Researcher: The target is a carrier domain-containing protein from Actinomycetes, possibly just one domain of it.

Its sequence: MTTRTSGQAALAAALRGWLTARLALYLDRPEASLDDRTPLVAYGMDSVTALSLCGDLEDEHGLIVDPNLVWDHPTIADIVDHLTPRLTTRGTDPDR

The starting minibinder, 87 residues long: SEEEEVKRLLERLKERYGENVQWFVLKEGDKYKVAFVIRREKDGKLLFFLVTFKDGKARLKQYNDEYVDKPNLTLEEVYEYIERRMQ

Folding the sequences together gives this model.
């Protein structure tokens, strides 16, 4: 369904890895325990941990996102699909 | 210590806002990252604040209605800012 260039696939993979590590930290769980198609609320994600994610997305990726991100995009895969295009348009400074 | 300063801020917010405030604290290295979600009683609105605190300096961000980013605060100034927004 989703068609990506090799550059977009690399960005998505990097974002997925970063996101999984951050969520593991917020949720106090091993990275391996986080399935990328399970709703994050099932792991205990709530308003304050979602807000922490928004802050880190801004600080580390330059993405200003609404704190409702996790409710609008409930899984790791959903968040990656939502944000990857924004990285390719916003952060294409070196590669486009 | 900076840990005690952060704990005092949290205790102060809990005393002031009771069940209307929730928070999450993360320490990464020597930096404290604190997320606050506070319900304002007058209109029921949830206000979202992020505070990072390192080397005696705080940075406060707010995401509601307008984007706010205030660097170089003391934690006392953070508390005062939150209080003004809660009115």
């Amino acid at each position: 369904m989703t068609t990506r260039t090799s550059g977009q696939a690399a960005l998505a993979a990097a974002l997925r890895g970063w996101l999984t590590a951050r969520l593991a930290l917020y949720l106090d769980r091993p990275e391996a325990s986080l399935d990328d198609r399970t709703p994050l609320v099932a792991y205990g994600m709530d308003s304050v941990t979602a807000l922490s994610l928004c802050g880190d997305l801004e600080d580390e990726h330059g993405l200003i996102v609404d704190p409702n991100l996790v409710w609008d995009h409930p899984t790791i895969a959903d968040i990656v699909d939502h944000l990857t295009p924004r990285l390719t348009t916003r952060g294409t400074d070196p590669d486009r | 210590s900076e840990e005690e300063e952060v704990k005092r801020l949290l205790e102060r917010l809990k005393e002031r806002y009771g069940e209307n405030v929730q928070w999450f604290v993360l320490k990464e290295g020597d930096k404290y990252k604190v997320a606050f979600v506070i319900r304002r009683e007058k209109d029921g609105k949830l206000l979202f604040f992020l505070v990072t605190f390192k080397d005696g300096k705080a940075r406060l961000k707010q995401y509601n209605d307008e984007y706010v980013d205030k660097p170089n605060l003391t934690l006392e100034e953070v508390y005062e800012y939150i209080e003004r927004r809660m009115q």

Where do they meet?

Modeller: At a mostly helical site on the target, with hydrophobic L25, Y26, V48 and L51, basic R22, acidic D56, E58 and D59, and a loop carrying I64 and P67. All structures and outcomes here are computed, and none has been confirmed by experiment.

Researcher: The start is our first working design. Does F48Y with L50I leave its affinity intact?

Modeller: Yes, predicted affinity is about the same. On binder strand 3, position 48 still rests against target L51 and P67, and position 50 against L51, as suits conservative swaps. Neither mutation is carried forward.

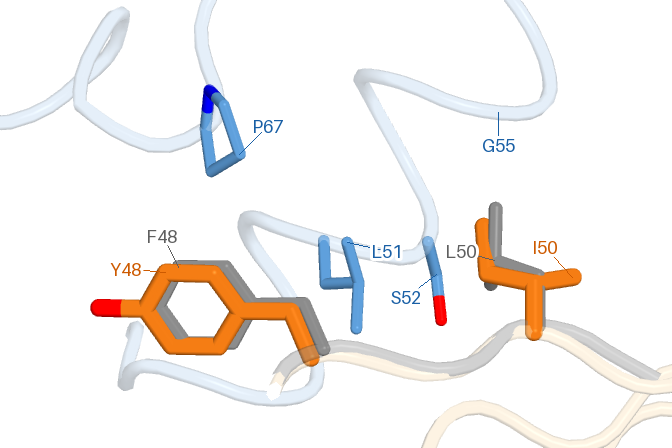
F48Y and L50I beside target L51, S52, G55 and P67, with old side chains gray, new ones orange and target residues blue. Dashes in these pictures mark polar contacts in a single prediction; only those that persist from model to model count as bonds in the text.

Researcher: Does F24K with K33T retain, exceed or fall short of the working design's binding?

Modeller: It is predicted to fall short. F24 on strand 1 lies against target Y26, V48, T49 and S52, while K33 on strand 2 pairs with target D56, near the like-charged R22. The variant cannot be placed reliably, and either loss could matter.

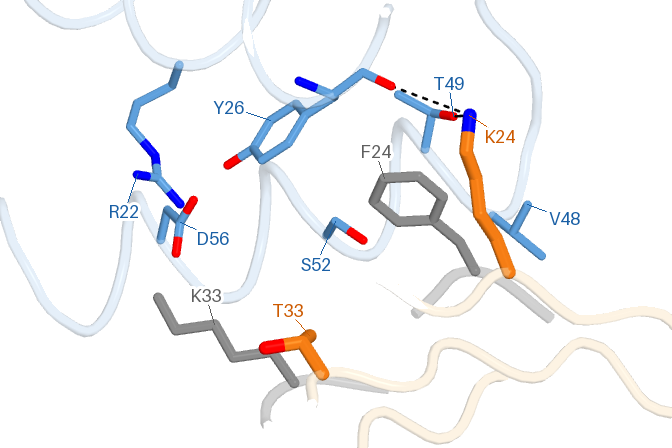
F24K and K33T with target R22, Y26, V48, T49, S52 and D56.

Researcher: So if I introduce F24I and F48L, does binding go down?

Modeller: Yes, predicted binding drops sharply. The rings that covered target Y26 and V48, and L51 and P67, both give way to smaller side chains. Lost packing is plausible, though there is no dependable pose to show it.

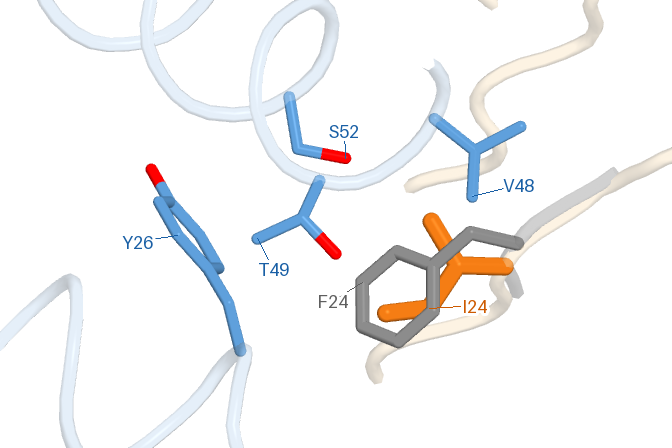
F24I with target Y26, V48, T49 and S52.

Researcher: Is the F36I design predicted to bind more strongly?

Modeller: Yes, it appears to, and it becomes the working design. Either side chain at this strand 2 position only grazes target L51, so the contacts don't explain the gain.

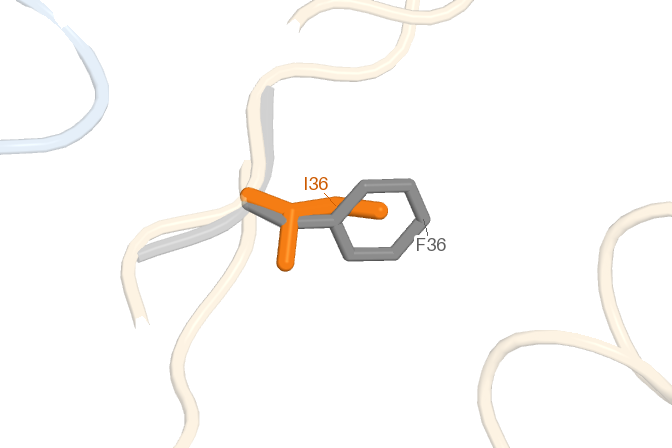
F36I, with no target residue near enough to draw.

Researcher: Q22R with L50I: keep or toss?

Modeller: Toss; modelled binding worsens. On strand 1, arginine keeps glutamine's hydrogen bond to target S47 and adds a salt bridge to D46, while binder I50 still meets target L51. However, binder F24 loses target S52 and binder A35 loses target V48. That may outweigh both the bridge and added packing of binder K61 against target E58.

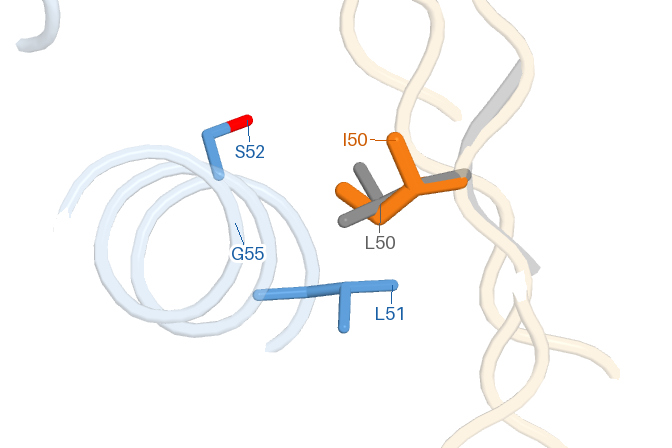
L50I with target L51, S52 and G55.

Researcher: Does F48Y with N64G leave affinity intact?

Modeller: Predicted affinity actually rises greatly, and both join the working design. Y48 keeps target L51 and P67. Loop position 64, previously without a stable contact, now brushes target P67. Binder Y67 gains target I64, while binder L50 leaves target L51. Glycine may let the loop settle differently, but neither mutation is tested alone.

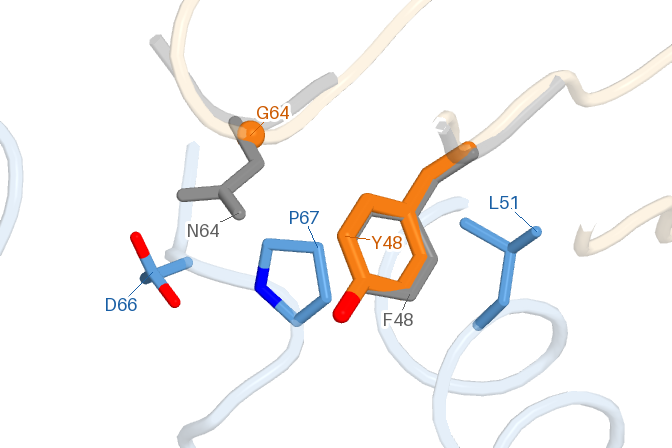
F48Y and N64G with target L51, D66 and P67.

Researcher: Does F49I retain, exceed or fall short of that binding?

Modeller: It retains it in the prediction, and is not adopted. This strand 3 position hardly reaches target L51 with either side chain, so there is probably little to gain or lose.

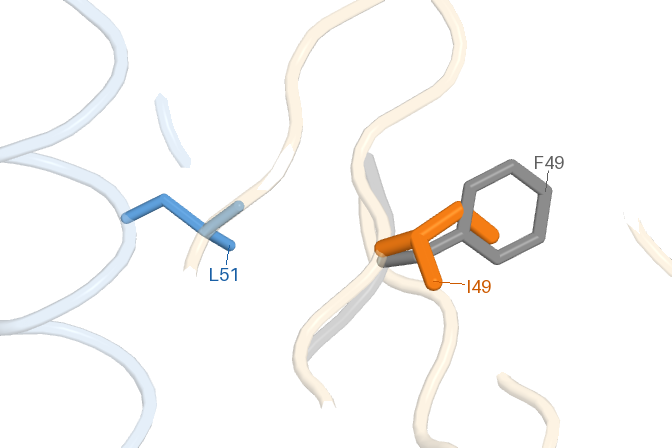
F49I with target L51.

Researcher: If I introduce K61L, does binding go down?

Modeller: Yes, it is expected to drop steeply. K61 on strand 4 lies along target E58 and forms salt bridges with both E58 and D59. Leucine has no charge to offer those acids, which may be why no reliable pose emerges.

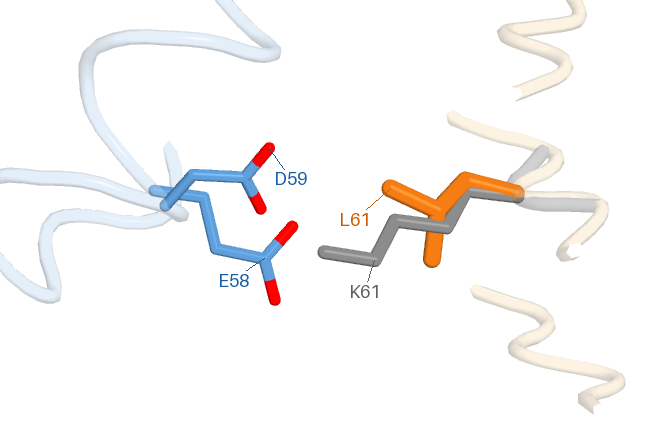
K61L, laid onto the earlier design's pose, with target E58 and D59.

Researcher: Is E28V with Y67F predicted to bind more strongly?

Modeller: No, it appears far weaker. E28 on strand 1 forms a salt bridge with target R22, and loop residue Y67 hydrogen-bonds to target E58 and leans on E58 and I64. Without the carboxylate and hydroxyl, neither replacement holds a lasting contact, so both may contribute.

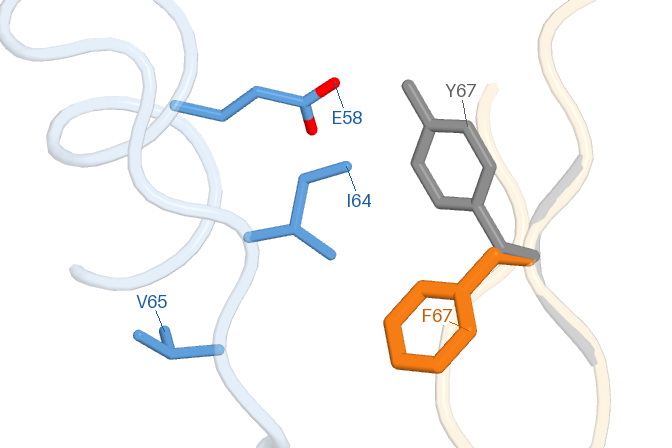
Y67F with target E58, I64 and V65.

Researcher: E28P with L50S: keep or toss?

Modeller: Toss; computed binding is much worse, and the pose is uncertain. Proline removes the charge facing target R22 and may distort strand 1. Serine puts a small polar group where leucine sat against target G55.

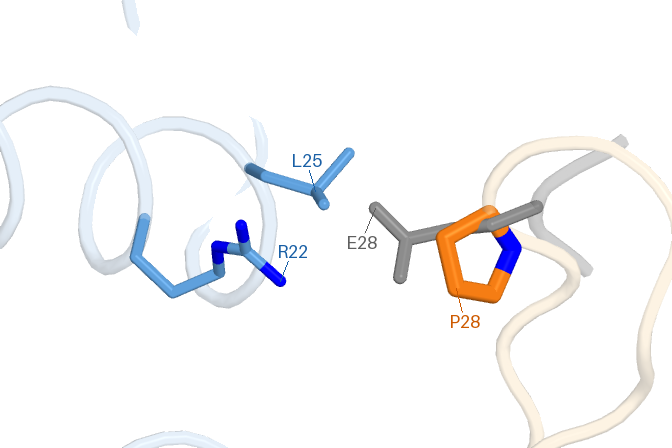
E28P with target R22 and L25.

Researcher: Does V37F leave affinity intact?

Modeller: No, predicted affinity falls heavily. V37 on strand 2 fits against target S47 and V48. A phenyl ring is probably too bulky there, though the variant has no trustworthy placement to confirm a clash.

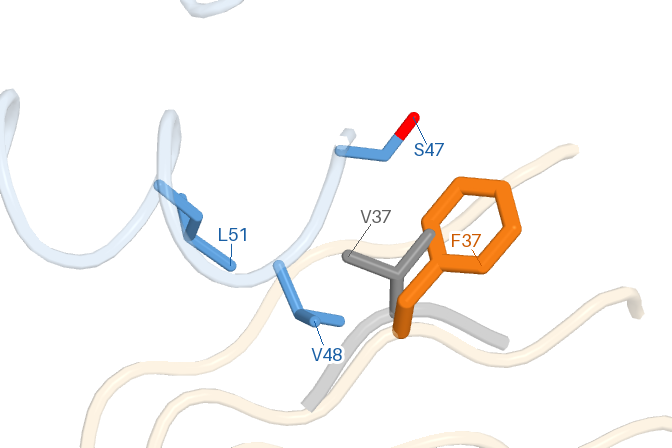
V37F with target S47, V48 and L51.

Researcher: Does F24I with Y48L match, beat or trail the working design?

Modeller: It trails far behind in predicted binding. I24 keeps target V48 and T49 but loses Y26 and S52, while binder L48 still reaches target L51 and P67. Binder E28 also nears the like-charged target E60. This pair of residues has now fared badly in two backgrounds, without showing which is responsible.

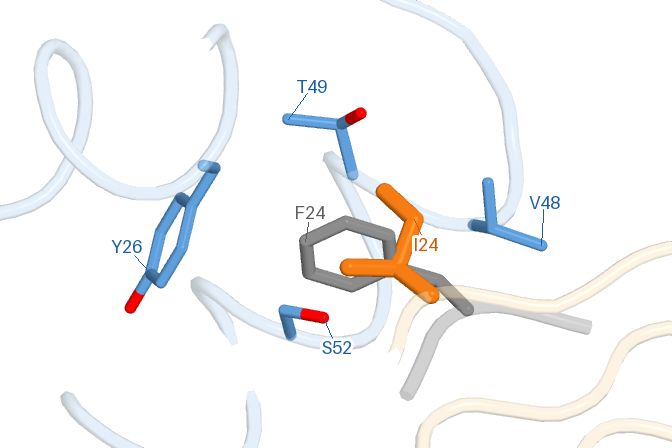
F24I with target Y26, V48, T49 and S52.

Researcher: And if I introduce F24L alone, does binding go down?

Modeller: No, it holds steady in the prediction. Leucine keeps target Y26, V48 and T49, losing only S52, so the ring seems dispensable. The working design stays as it is.

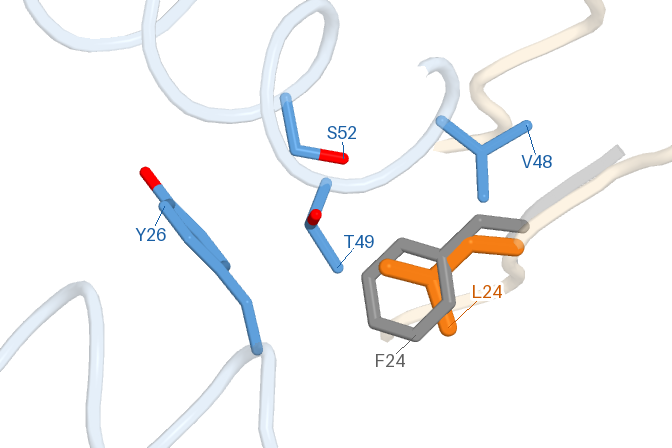
F24L with target Y26, V48, T49 and S52.

Researcher: Is K61M predicted to bind more strongly?

Modeller: No, it appears much weaker. Methionine only skims target E58, and both of lysine's salt bridges vanish. A new bridge from binder R59 to target E58 doesn't make up for it. Together with K61L, this suggests position 61 needs its charge.

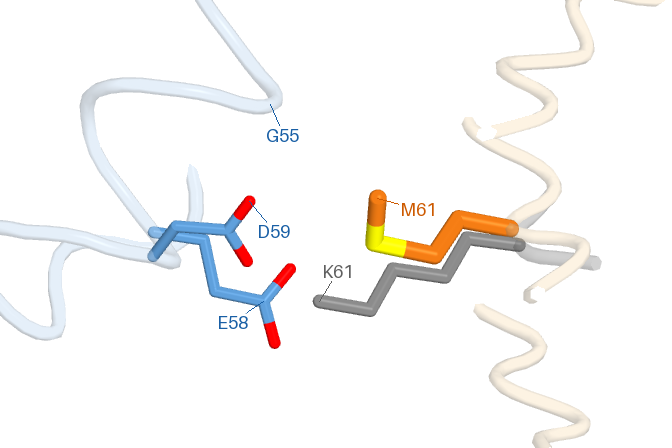
K61M with target G55, E58 and D59.

Researcher: E28F with I36V: keep or toss?

Modeller: Toss; predicted binding worsens greatly. F28 trades the salt bridge with target R22 for packing against L25, while position 36 remains at the fringe of target L51. The lost bridge is the likelier cause, although the mutations aren't separated.

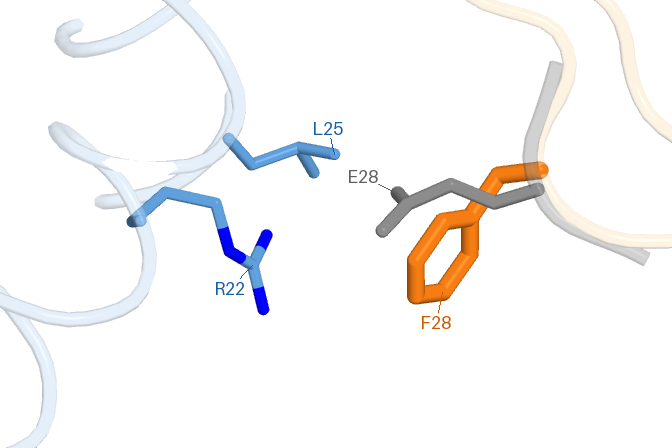
E28F with target R22 and L25.

Researcher: Does F24K with Y63L leave affinity intact?

Modeller: Predicted affinity actually increases, and both enter the working design. K24 keeps target V48 and T49, presumably through its aliphatic stem, but loses Y26 and S52. Loop residue L63 keeps target P67, giving up L51, C54 and a hydrogen bond to E58. Meanwhile binder A35 gains target S52, binder L50 regains target L51, and binder E28 is no longer near target D56. The sheet may sit better, but F24K did worse alongside K33T, so lysine cannot simply take the credit.

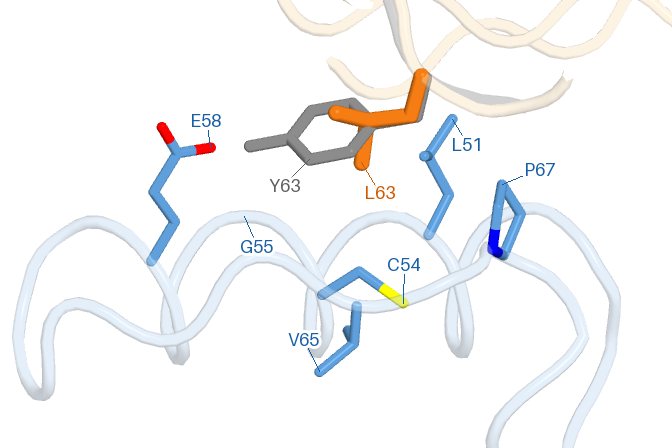
Y63L with target L51, C54, G55, E58, V65 and P67.

Researcher: Does G64F with Y67K retain, exceed or fall short of that binding?

Modeller: It is predicted to fall far short. Where glycine just brushed target P67, F64 covers target L51, C54, D66 and P67. Binder K67 forms a salt bridge with target E58, replacing tyrosine's hydrogen bond and packing. Yet binder K24, A35 and K61 lose packing against target T49, S52 and E58 respectively, so the local gains may unsettle the wider interface.

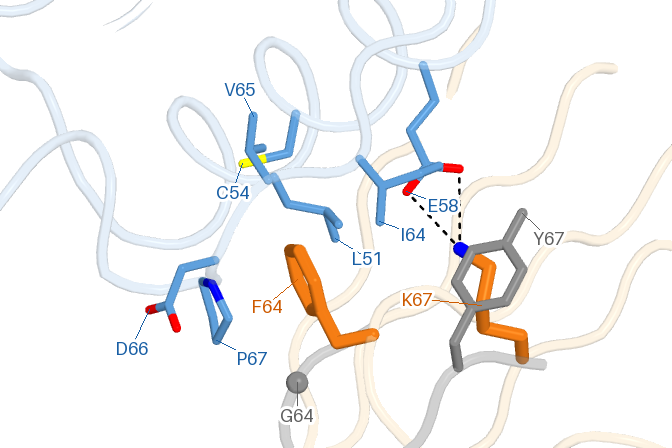
G64F and Y67K with target L51, C54, E58, I64, V65, D66 and P67.

Researcher: Which design ranks highest overall?

Modeller: The one carrying F24K, F36I, F48Y, Y63L and N64G. It is predicted to bind far better than the start, with a confidently modelled interface.

Its sequence: SEEEEVKRLLERLKERYGENVQWKVLKEGDKYKVAIVIRREKDGKLLYFLVTFKDGKARLKQLGDEYVDKPNLTLEEVYEYIERRMQ

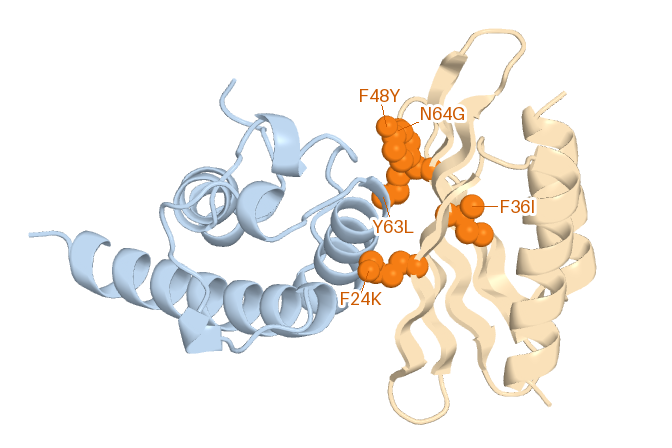
The final complex, with the target pale blue, the binder pale orange and side chains that differ from the start as orange spheres.

Researcher: What does this target want from a binder?

Modeller: The predictions favor a sheet that covers target V48, L51 and P67, flanked by complementary charges. On the binder, that means compact V37, an aromatic residue at 48 and an aliphatic one at 50. Lysine at 61, facing target E58 and D59, is the best-supported charge. Binder E28 facing target R22 and binder Y67 facing target E58 also look valuable, though that evidence comes from paired mutations.

Position 24 accepts phenylalanine, leucine or, alongside L63, lysine. Isoleucine is favored at 36, as is glycine at 64 alongside Y48. The predictions argue against bulk at 37, hydrophobic replacements at 61, combining I24 with L48, and adding local contacts at the expense of packing elsewhere.